# Designing a nanobody against ribosomal protein uL29

The target was the bacterial large ribosomal subunit protein uL29.

Target sequence: MAELKLKEIRRQLREMSDEDLRKEIAANRAALYDMRRQNALHQLKDTAAIRKARRQIARALTILRERELAREREGKK

Starting nanobody, numbered sequentially along the chain: QVQLVESGGGLVQAGGSLRLSCAASGIDFSGYSMAWYRQDPGKQRALVARIYGQLFPVYDDSVKGRFTISRDNAKNTVHLQMNSLKPEDTAVYYCNAFHLKSGKEYWGQGTQVTVSS

Modelled complex:
């Protein structure tokens, strides 16, 4: 079984509800905290993991912001 | 009470595949990072793979490209798909649940994986 590619990750994020996106953000923020602690102790084996977590948070926040803006347009006439 | 129950271990020939499963109960599953560790005889447990949220796996270098971790938050399960197995993958595999904010950590009882040459 192959790892998920970036296109599929983006697609799955866009299928998530706002609640599920917030859970994914929280999980990635917790992951960042853990990875930064491991890195400071010279124990982090996957040095790209911090960047991957930051990117995932940014992707999820972008989707939430897009949905918020769309709702604001519908509420303004 | 918390339980982590592993399944799917067994004997397989080199080059073969196995899928490990871990069913969790008694925790708010989505709030935990889930992981698989393995322990060789006479050695300490070593991380094999960890998954933060549904879409963020992290792997030990020795298993990248061969193993895939995934989780199903609706069923409270985590899985390890192990492909292209090698004799050096022989170990007891443990399911682990860790909550970073509280520090709570739980372990399963382990499932044996044996890869014959």
């Amino acid at each position: 079984m192959a790892e998920l590619k970036l296109k599929e990750i983006r697609r799955q994020l866009r299928e998530m509800s706002d609640e599920d996106l917030r859970k994914e953000i929280a999980a990635n923020r917790a992951a960042l905290y853990d990875m930064r602690r491991q890195n400071a102790l010279h124990q982090l084996k996957d040095t790209a993991a911090i960047r991957k977590a930051r990117r995932q948070i940014a992707r999820a926040l972008t989707i939430l912001r897009e949905r918020e803006l769309a709702r604001e347009r519908e509420g303004k006439k | 009470q918390v339980q982590l129950v592993e399944s799917g271990g067994g004997l397989v020939q080199a080059g073969g595949s196995l899928r490990l499963s871990c069913a969790a109960s008694g925790i708010d599953f989505s709030g935990y990072s889930m992981a698989w560790y393995r322990q060789d005889p006479g050695k300490q447990r070593a991380l094999v793979a960890r998954i933060y949220g549904q879409l963020f796996p992290v792997y030990d270098d020795s298993v990248k490209g061969r193993f895939t971790i995934s989780r199903d938050n609706a069923k409270n399960t985590v899985h390890l798909q192990m492909n292209s197995l090698k004799p050096e993958d022989t170990a007891v595999y443990y399911c682990n649940a860790f909550h970073l904010k509280s520090g709570k950590e739980y372990w399963g009882q382990g499932t044996q994986v044996t890869v014959s040459s």

Every structure and effect described here was predicted by computation rather than measured.

## CDR2 and the neighbouring CDR1

The first variant carried P57M in CDR2, and predicted affinity increased over that of the starting nanobody. Neither proline nor methionine made a lasting contact with the target, so the contacts did not explain the gain. Removing proline's constraint on the backbone may have let the loop settle more favourably. This variant became the parent sequence, the design on which further substitutions were made and judged.

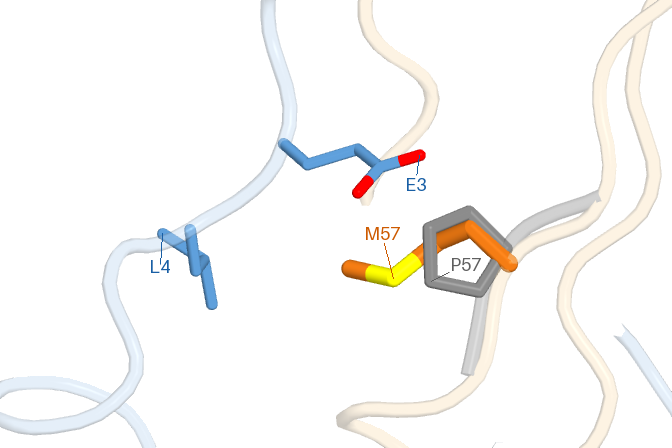
P57M is shown with target Glu3 and Leu4, with the old side chain in gray, the new one in orange and the target residues in blue. The close-ups each come from a single predicted structure, whose polar contacts are dashed; some don't hold up in repeat predictions, and the text doesn't count them.

F56E, one position away, was predicted to be severely damaging. Binder Phe56 had rested against target Asn28, Met35, Ala49, Lys52 and Ala53, whereas the glutamate variant could not be placed reliably on the target. Burying a carboxylate against this largely nonpolar patch was probably too costly, even with a lysine nearby. The parent sequence was kept.

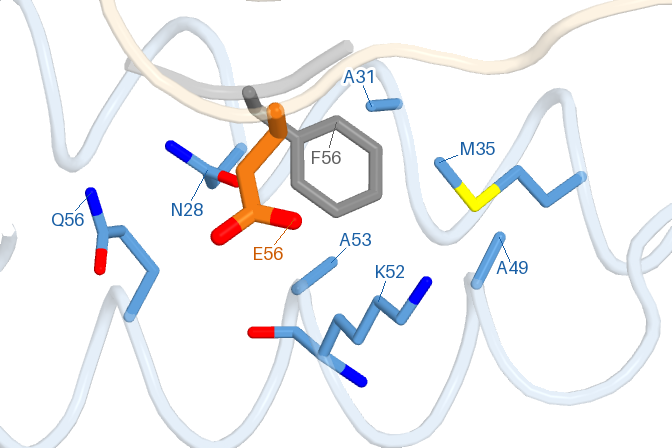
F56E is shown among target Asn28, Met35, Ala49, Lys52 and Ala53.

With S30E + F56L, predicted affinity increased. In CDR1, where Ser30 had made no stable contact, Glu30 formed a salt bridge with target Lys23, although it also approached the like charge of target Asp20. The smaller Leu56 still met target Asn28, Lys52 and Ala53 but gave up Met35 and Ala49. Binder Tyr52 now reached target Met35, and binder Met57 gained a backbone hydrogen bond to target Lys52. This variant could not separate the effects of its substitutions, and both were carried forward.

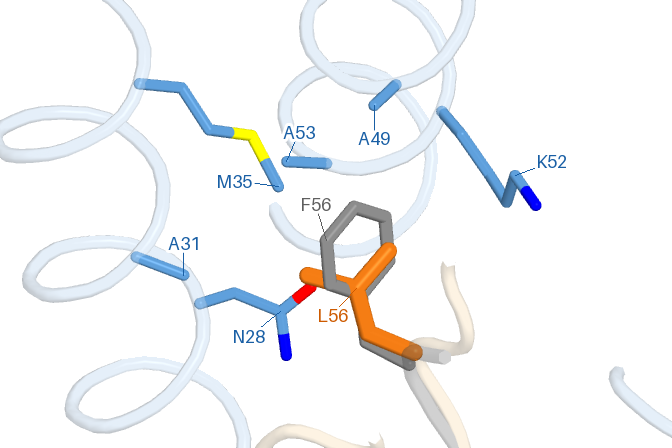
F56L is shown with target Asn28, Met35, Lys52 and Ala53.

V58A + Y59Q, at the end of CDR2, decreased predicted affinity sharply. Binder Val58 had only grazed target Met35, Asp46 and Ala49, and binder Tyr59 had only brushed Asp46, yet the variant had no dependable binding arrangement. Such light contacts hardly accounted for the loss, so one or both residues may have supported the nanobody's own structure. Neither substitution was retained.

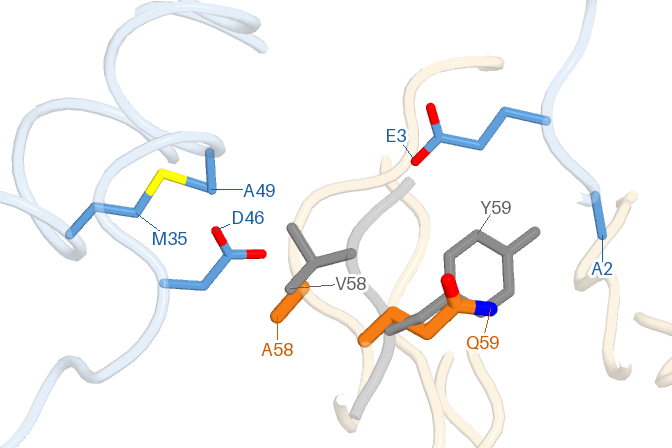
V58A + Y59Q is laid onto the parent sequence's pose, near target Met35, Asp46 and Ala49.

## CDR2 and CDR3 along the target helix

G53N + L100V was predicted to be highly damaging. In CDR2, Gly53 had lain lightly against target Glu24 and Ala27, and Asn53 formed a hydrogen bond to Glu24. In CDR3, Val100 kept leucine's contacts with target Ala30 and Asp34 but exchanged Ala31 for Tyr33. The nanobody shifted, bringing its Tyr52 and Phe98 against target Asp34, while its Gln54 lost a backbone hydrogen bond to target Glu24 and its Leu55 left target Gln12 and Leu13. The new contacts apparently did not repay this disturbance, and the parent sequence stood.

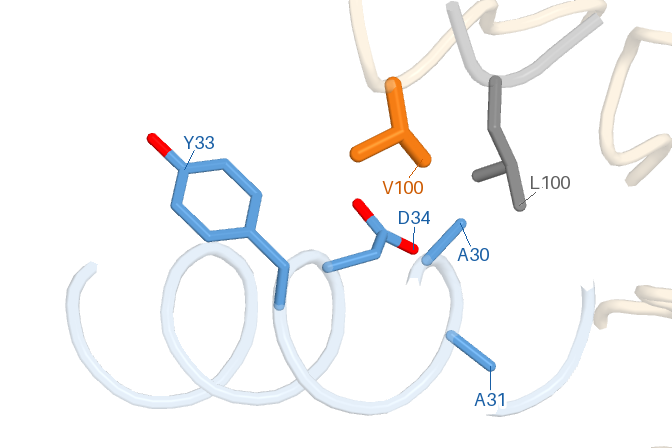
L100V is shown beside target Ala30, Ala31, Tyr33 and Asp34.

The next variant, Q54R + G103R, was predicted to be advantageous. Binder Arg54 preserved the packing against target Met16 and the backbone hydrogen bond to Glu24, and added a salt bridge to Asp20. In CDR3, where Gly103 had had no regular partner, Arg103 paired with target Asp34 despite the nearby positive charge of target Arg37. Long cationic side chains plausibly suited these acidic sites, and both arginines entered the parent sequence.

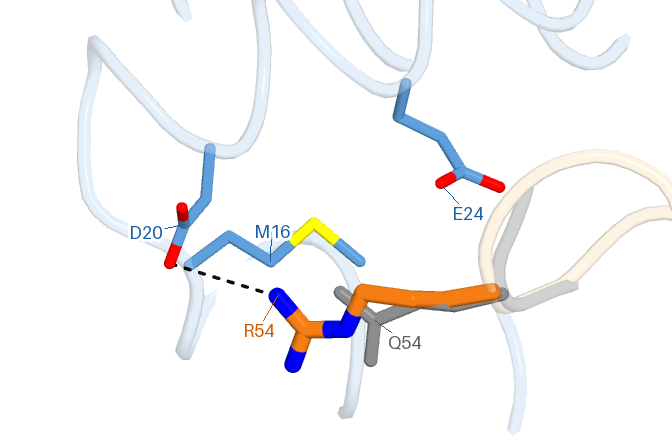
Q54R is shown with target Met16, Asp20 and Glu24.

## The nonpolar contacts of CDR2

Y52H + M57I left predicted affinity essentially unchanged. Binder His52 touched target Ala31, as tyrosine had, but no longer reached Met35, and binder Leu55 lost its backbone hydrogen bond to target Gln56. Ile57 maintained the backbone hydrogen bond to target Lys52, an interaction that did not require methionine. The substitutions were not adopted.

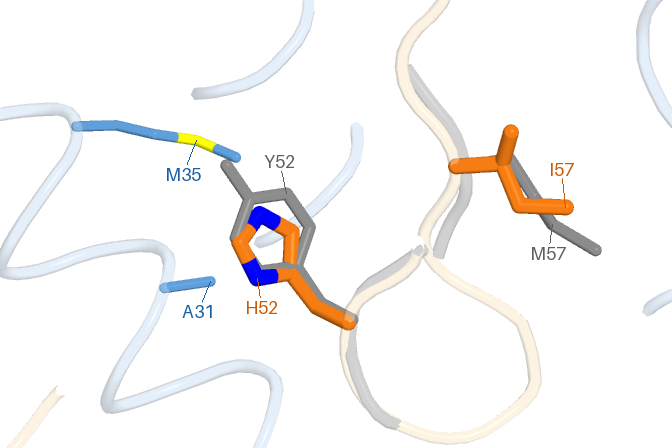
Y52H + M57I is shown with target Ala31 and Met35.

When L56F restored the original phenylalanine, predicted affinity decreased greatly. The ring added target Met35 and Ala49 to leucine's contacts, but binder Tyr52 lost its hold on target Met35, and binder Met57 lost its backbone hydrogen bond to target Lys52. In this setting the larger side chain seemed to gain packing at its neighbours' expense. Leu56 remained in the parent sequence.

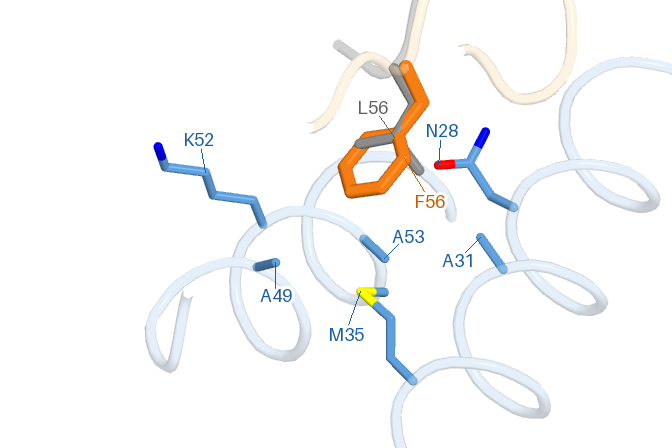
L56F is shown among target Asn28, Met35, Ala49, Lys52 and Ala53.

Y52W + L55D was predicted to be strongly damaging. Binder Leu55 had nestled against target Gln12, Leu13 and Met16, with backbone hydrogen bonds to Glu24 and Gln56. Asp55 instead engaged target Lys52 through a salt bridge and a backbone hydrogen bond, while Trp52 extended tyrosine's contacts to target Asp34 and Gln38. The nanobody moved, gaining contacts with target Gln43 but breaking the salt bridges from its Glu30 and Arg54 to target Lys23 and Asp20. Loss of a nonpolar anchor, the bulk of tryptophan, or both could have driven the movement. The variant was discarded.

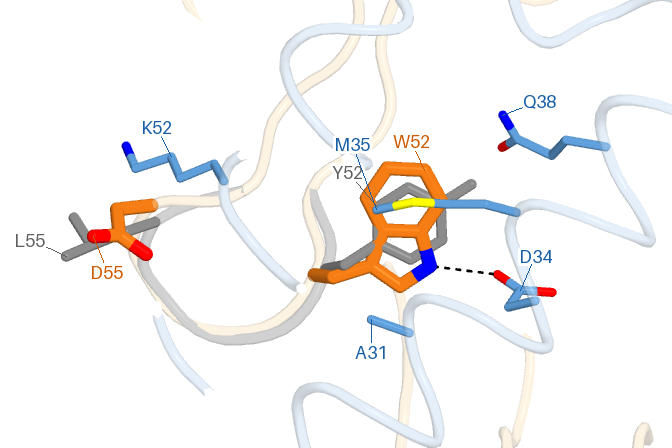
Y52W + L55D is shown with target Asp34, Met35, Gln38 and Lys52, with the old binder laid onto the new pose.

At the same positions, Y52F + L55R caused a large decrease in predicted affinity. No credible complex emerged to compare with the contacts of binder Tyr52 and Leu55. Phenylalanine removed only a hydroxyl group, whereas arginine brought a charge to the site facing target Leu13 and Met16. Arginine was therefore the likelier cause, though this pair could not establish it. The parent sequence was unchanged.

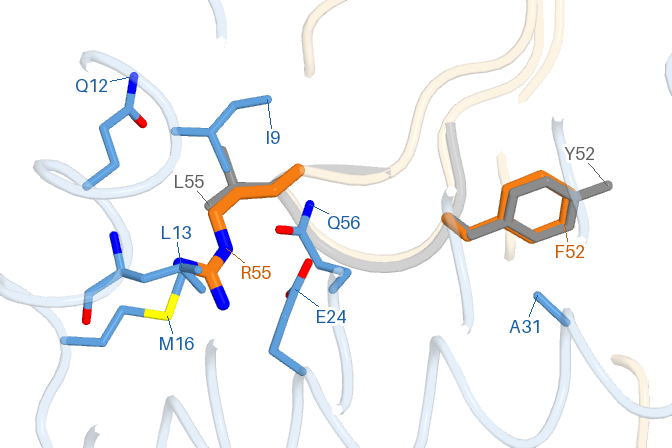
Y52F + L55R is laid onto the parent sequence's pose, with target Gln12, Leu13, Met16 and Ala31.

V58L was predicted to be tolerated, with no clear gain or loss. In the parent sequence, Val58 lay against target Asp46 and Ala49, and the longer leucine met Met35 and Ala49 instead. Framework Thr68 gained a hydrogen bond to the backbone of target Ala2, while binder Glu30 lost its salt bridge to target Lys23. These changes may have been minor or may have cancelled out. Valine was kept.

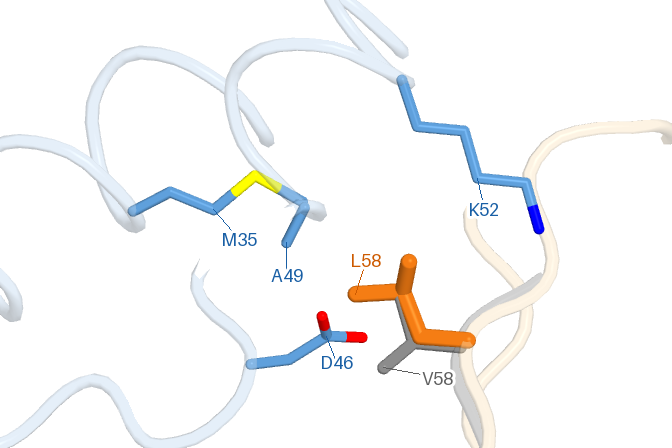
V58L is shown near target Met35, Asp46, Ala49 and Lys52.

## Packing and charge in CDR2 and CDR3

Predicted affinity decreased steeply with M57P + L100Y. The return of proline removed the backbone hydrogen bond to target Lys52, and binder Leu56 also lost contact with that lysine. Tyr100 lay against target Ala30 and Tyr33, where leucine had covered Ala30, Ala31 and Asp34, and binder Tyr52 gained a hydrogen bond to Asp34. A cost from proline, which lacks a backbone NH, would fit the first variant, but the bulky tyrosine may also have contributed. Both substitutions were dropped.

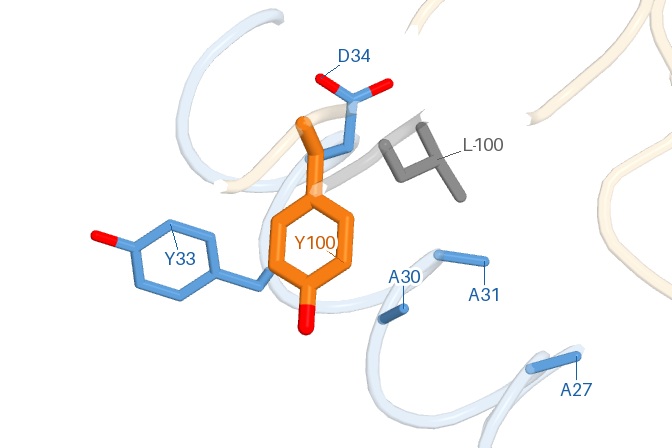
L100Y is shown with target Ala30, Ala31, Tyr33 and Asp34.

R54L had no appreciable effect on predicted affinity. Leucine gave up the salt bridge to target Asp20 but kept the packing against Met16 and the backbone hydrogen bond to Glu24. Glutamine, arginine and leucine had all supported those retained interactions, and the charge at this position appeared dispensable. Arg54 stayed in the parent sequence.

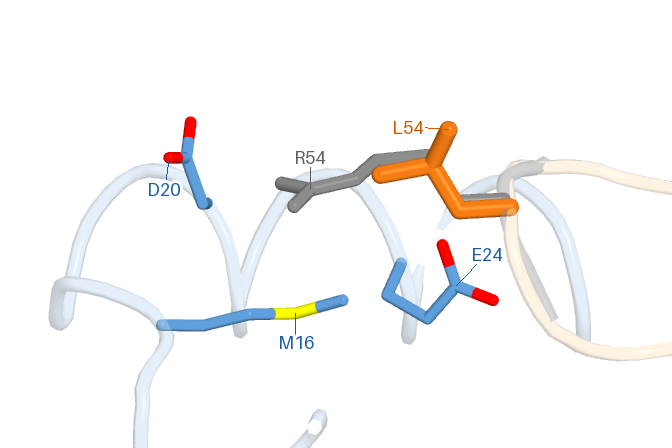
R54L is shown beside target Met16, Asp20 and Glu24.

Y52F + L55I was predicted to be damaging. Binder Phe52 reproduced tyrosine's contacts with target Ala31 and Met35. Ile55 still touched target Leu13 and bonded to Glu24, but it packed against Leu4 and Gln56 in place of Gln12 and Met16, and lost the backbone hydrogen bond to Gln56. Side-chain shape thus seemed to matter at position 55, although a cost from Y52F could not be excluded. The variant was set aside, but it fared less badly than Y52F + L55R, indicating that isoleucine suited the site better than arginine.

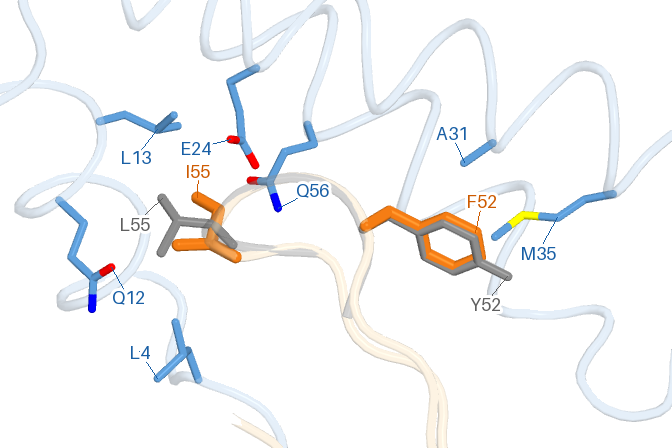
Y52F + L55I is shown with target Leu4, Leu13, Ala31, Met35 and Gln56.

With R103V in CDR3, predicted affinity decreased. Valine made no persistent contact in place of the salt bridge to target Asp34, and binder Leu100 slipped off target Ala31. Taken with the neutral R54L result, this suggested that Arg103 supplied the more useful charge of the arginines introduced together. It was retained.

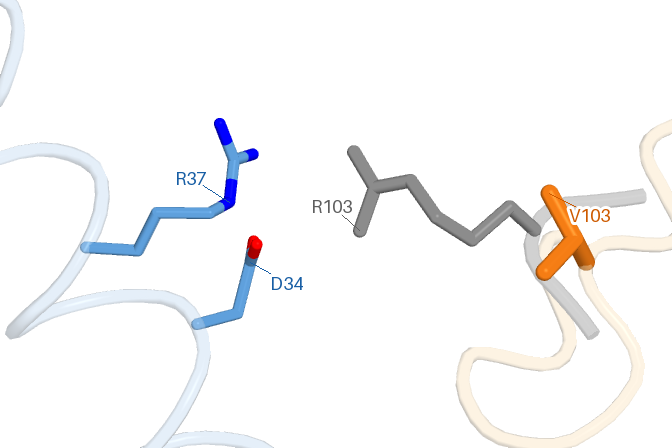
R103V is shown with target Asp34 and Arg37.

L55H was predicted to be very damaging. Leucine had fitted against target Gln12, Leu13 and Met16, but with histidine the nanobody found no well-defined position. This single substitution showed directly how sensitive position 55 was, probably because a flat, polar ring could not stand in for a branched aliphatic chain. The parent sequence kept Leu55.

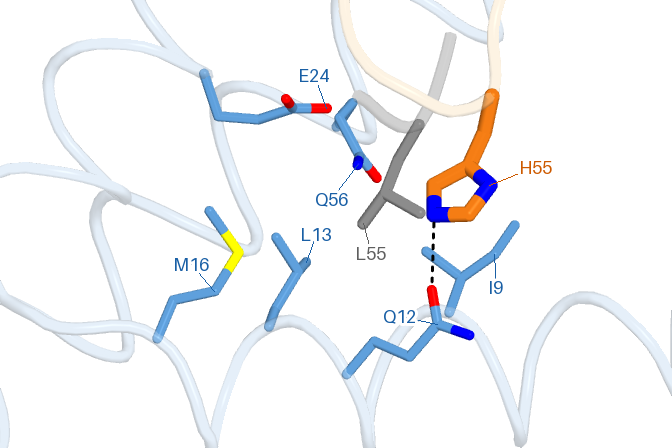
L55H is shown among target Ile9, Gln12, Leu13 and Met16.

L56F + F98V increased predicted affinity. Binder Phe56 added target Ala31 and Met35 to leucine's contacts. Binder Tyr52 left Met35, settled against target Ala27 and Ala30, and formed a hydrogen bond to Asp34. The backbone hydrogen bonds from binder Leu55 and Met57 to target Gln56 and Lys52 were lost.

L56F alone had been strongly unfavourable in the same parent sequence, so F98V made the difference when Phe56 was present. Yet CDR3 position 98 had no sustained contact with the target before or after. Its effect was presumably indirect, perhaps giving Tyr52 room to move aside for the phenylalanine. Both substitutions were carried forward.

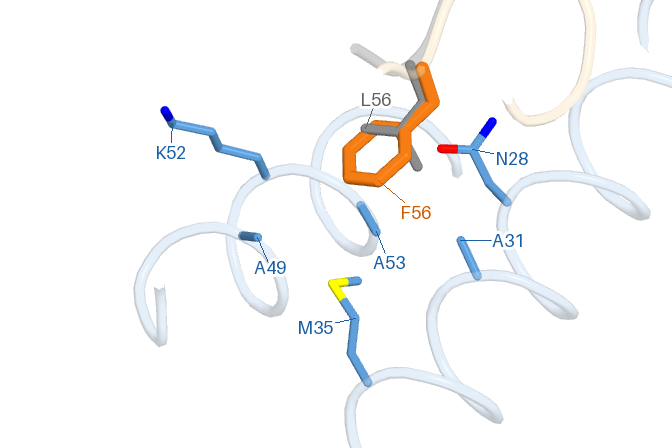
L56F is shown with target Asn28, Ala31, Met35, Lys52 and Ala53.

G53E brought a large decrease in predicted affinity. Where glycine had just skimmed target Glu24 and Ala27, glutamate pressed against Glu24. Binder Tyr52 lost contact with target Ala30, although binder Leu55 regained its backbone hydrogen bond to target Gln56. Charge repulsion may have contributed, but the variant containing neutral Asn53 had also fared badly, making lack of space an explanation consistent with both. Glycine was kept.

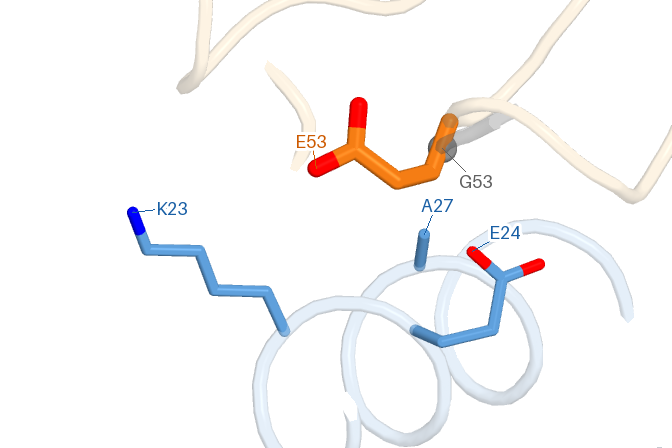
G53E is shown beside target Lys23, Glu24 and Ala27.

## The interface as a whole

The best design carried S30E + Q54R + P57M + F98V + G103R, with position 56 back at its original phenylalanine. Its predicted affinity was far higher than that of the starting nanobody, and its interface was modelled with confidence.

Final sequence: QVQLVESGGGLVQAGGSLRLSCAASGIDFEGYSMAWYRQDPGKQRALVARIYGRLFMVYDDSVKGRFTISRDNAKNTVHLQMNSLKPEDTAVYYCNAVHLKSRKEYWGQGTQVTVSS

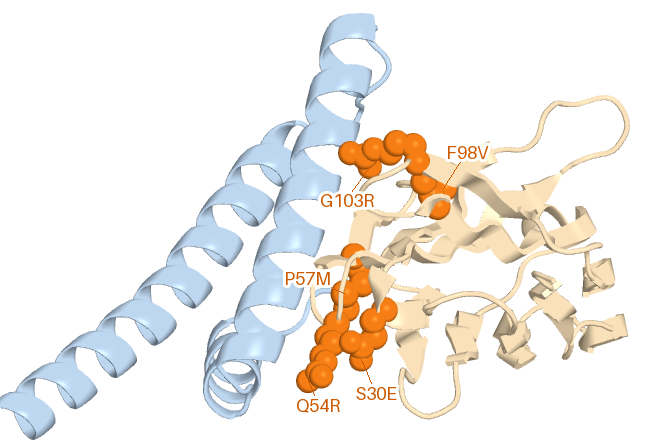
The final complex is shown with the target in pale blue, the binder in pale orange and the side chains that differ from the start as orange spheres.

The predictions favoured a binder anchored through CDR2. They preferred leucine at position 55, against target Gln12, Leu13 and Met16, and glycine at 53, close to target Glu24. Binder Tyr52 covered target Ala27, Ala30 and Ala31 and bonded to Asp34, although histidine was tolerated in an earlier pairing. Position 56 called for a hydrophobic side chain matched to the rest of the nanobody: leucine was preferred alongside Phe98, but phenylalanine with Val98 did better still.

Around this core, the favoured design placed Leu100 against the target's helical alanines and Arg103 against target Asp34. The salt bridges from binder Glu30 and Arg54 appeared less essential, while those from framework Asp60 and Lys64 to target Lys45 and Asp46 were present at the start and the end but never tested. The predictions argued against charged or polar residues at 55, glutamate at 56, larger residues at 53 and proline at 57. On the less direct evidence of paired substitutions, they also discouraged replacing Leu100 or changing Val58 and Tyr59 together.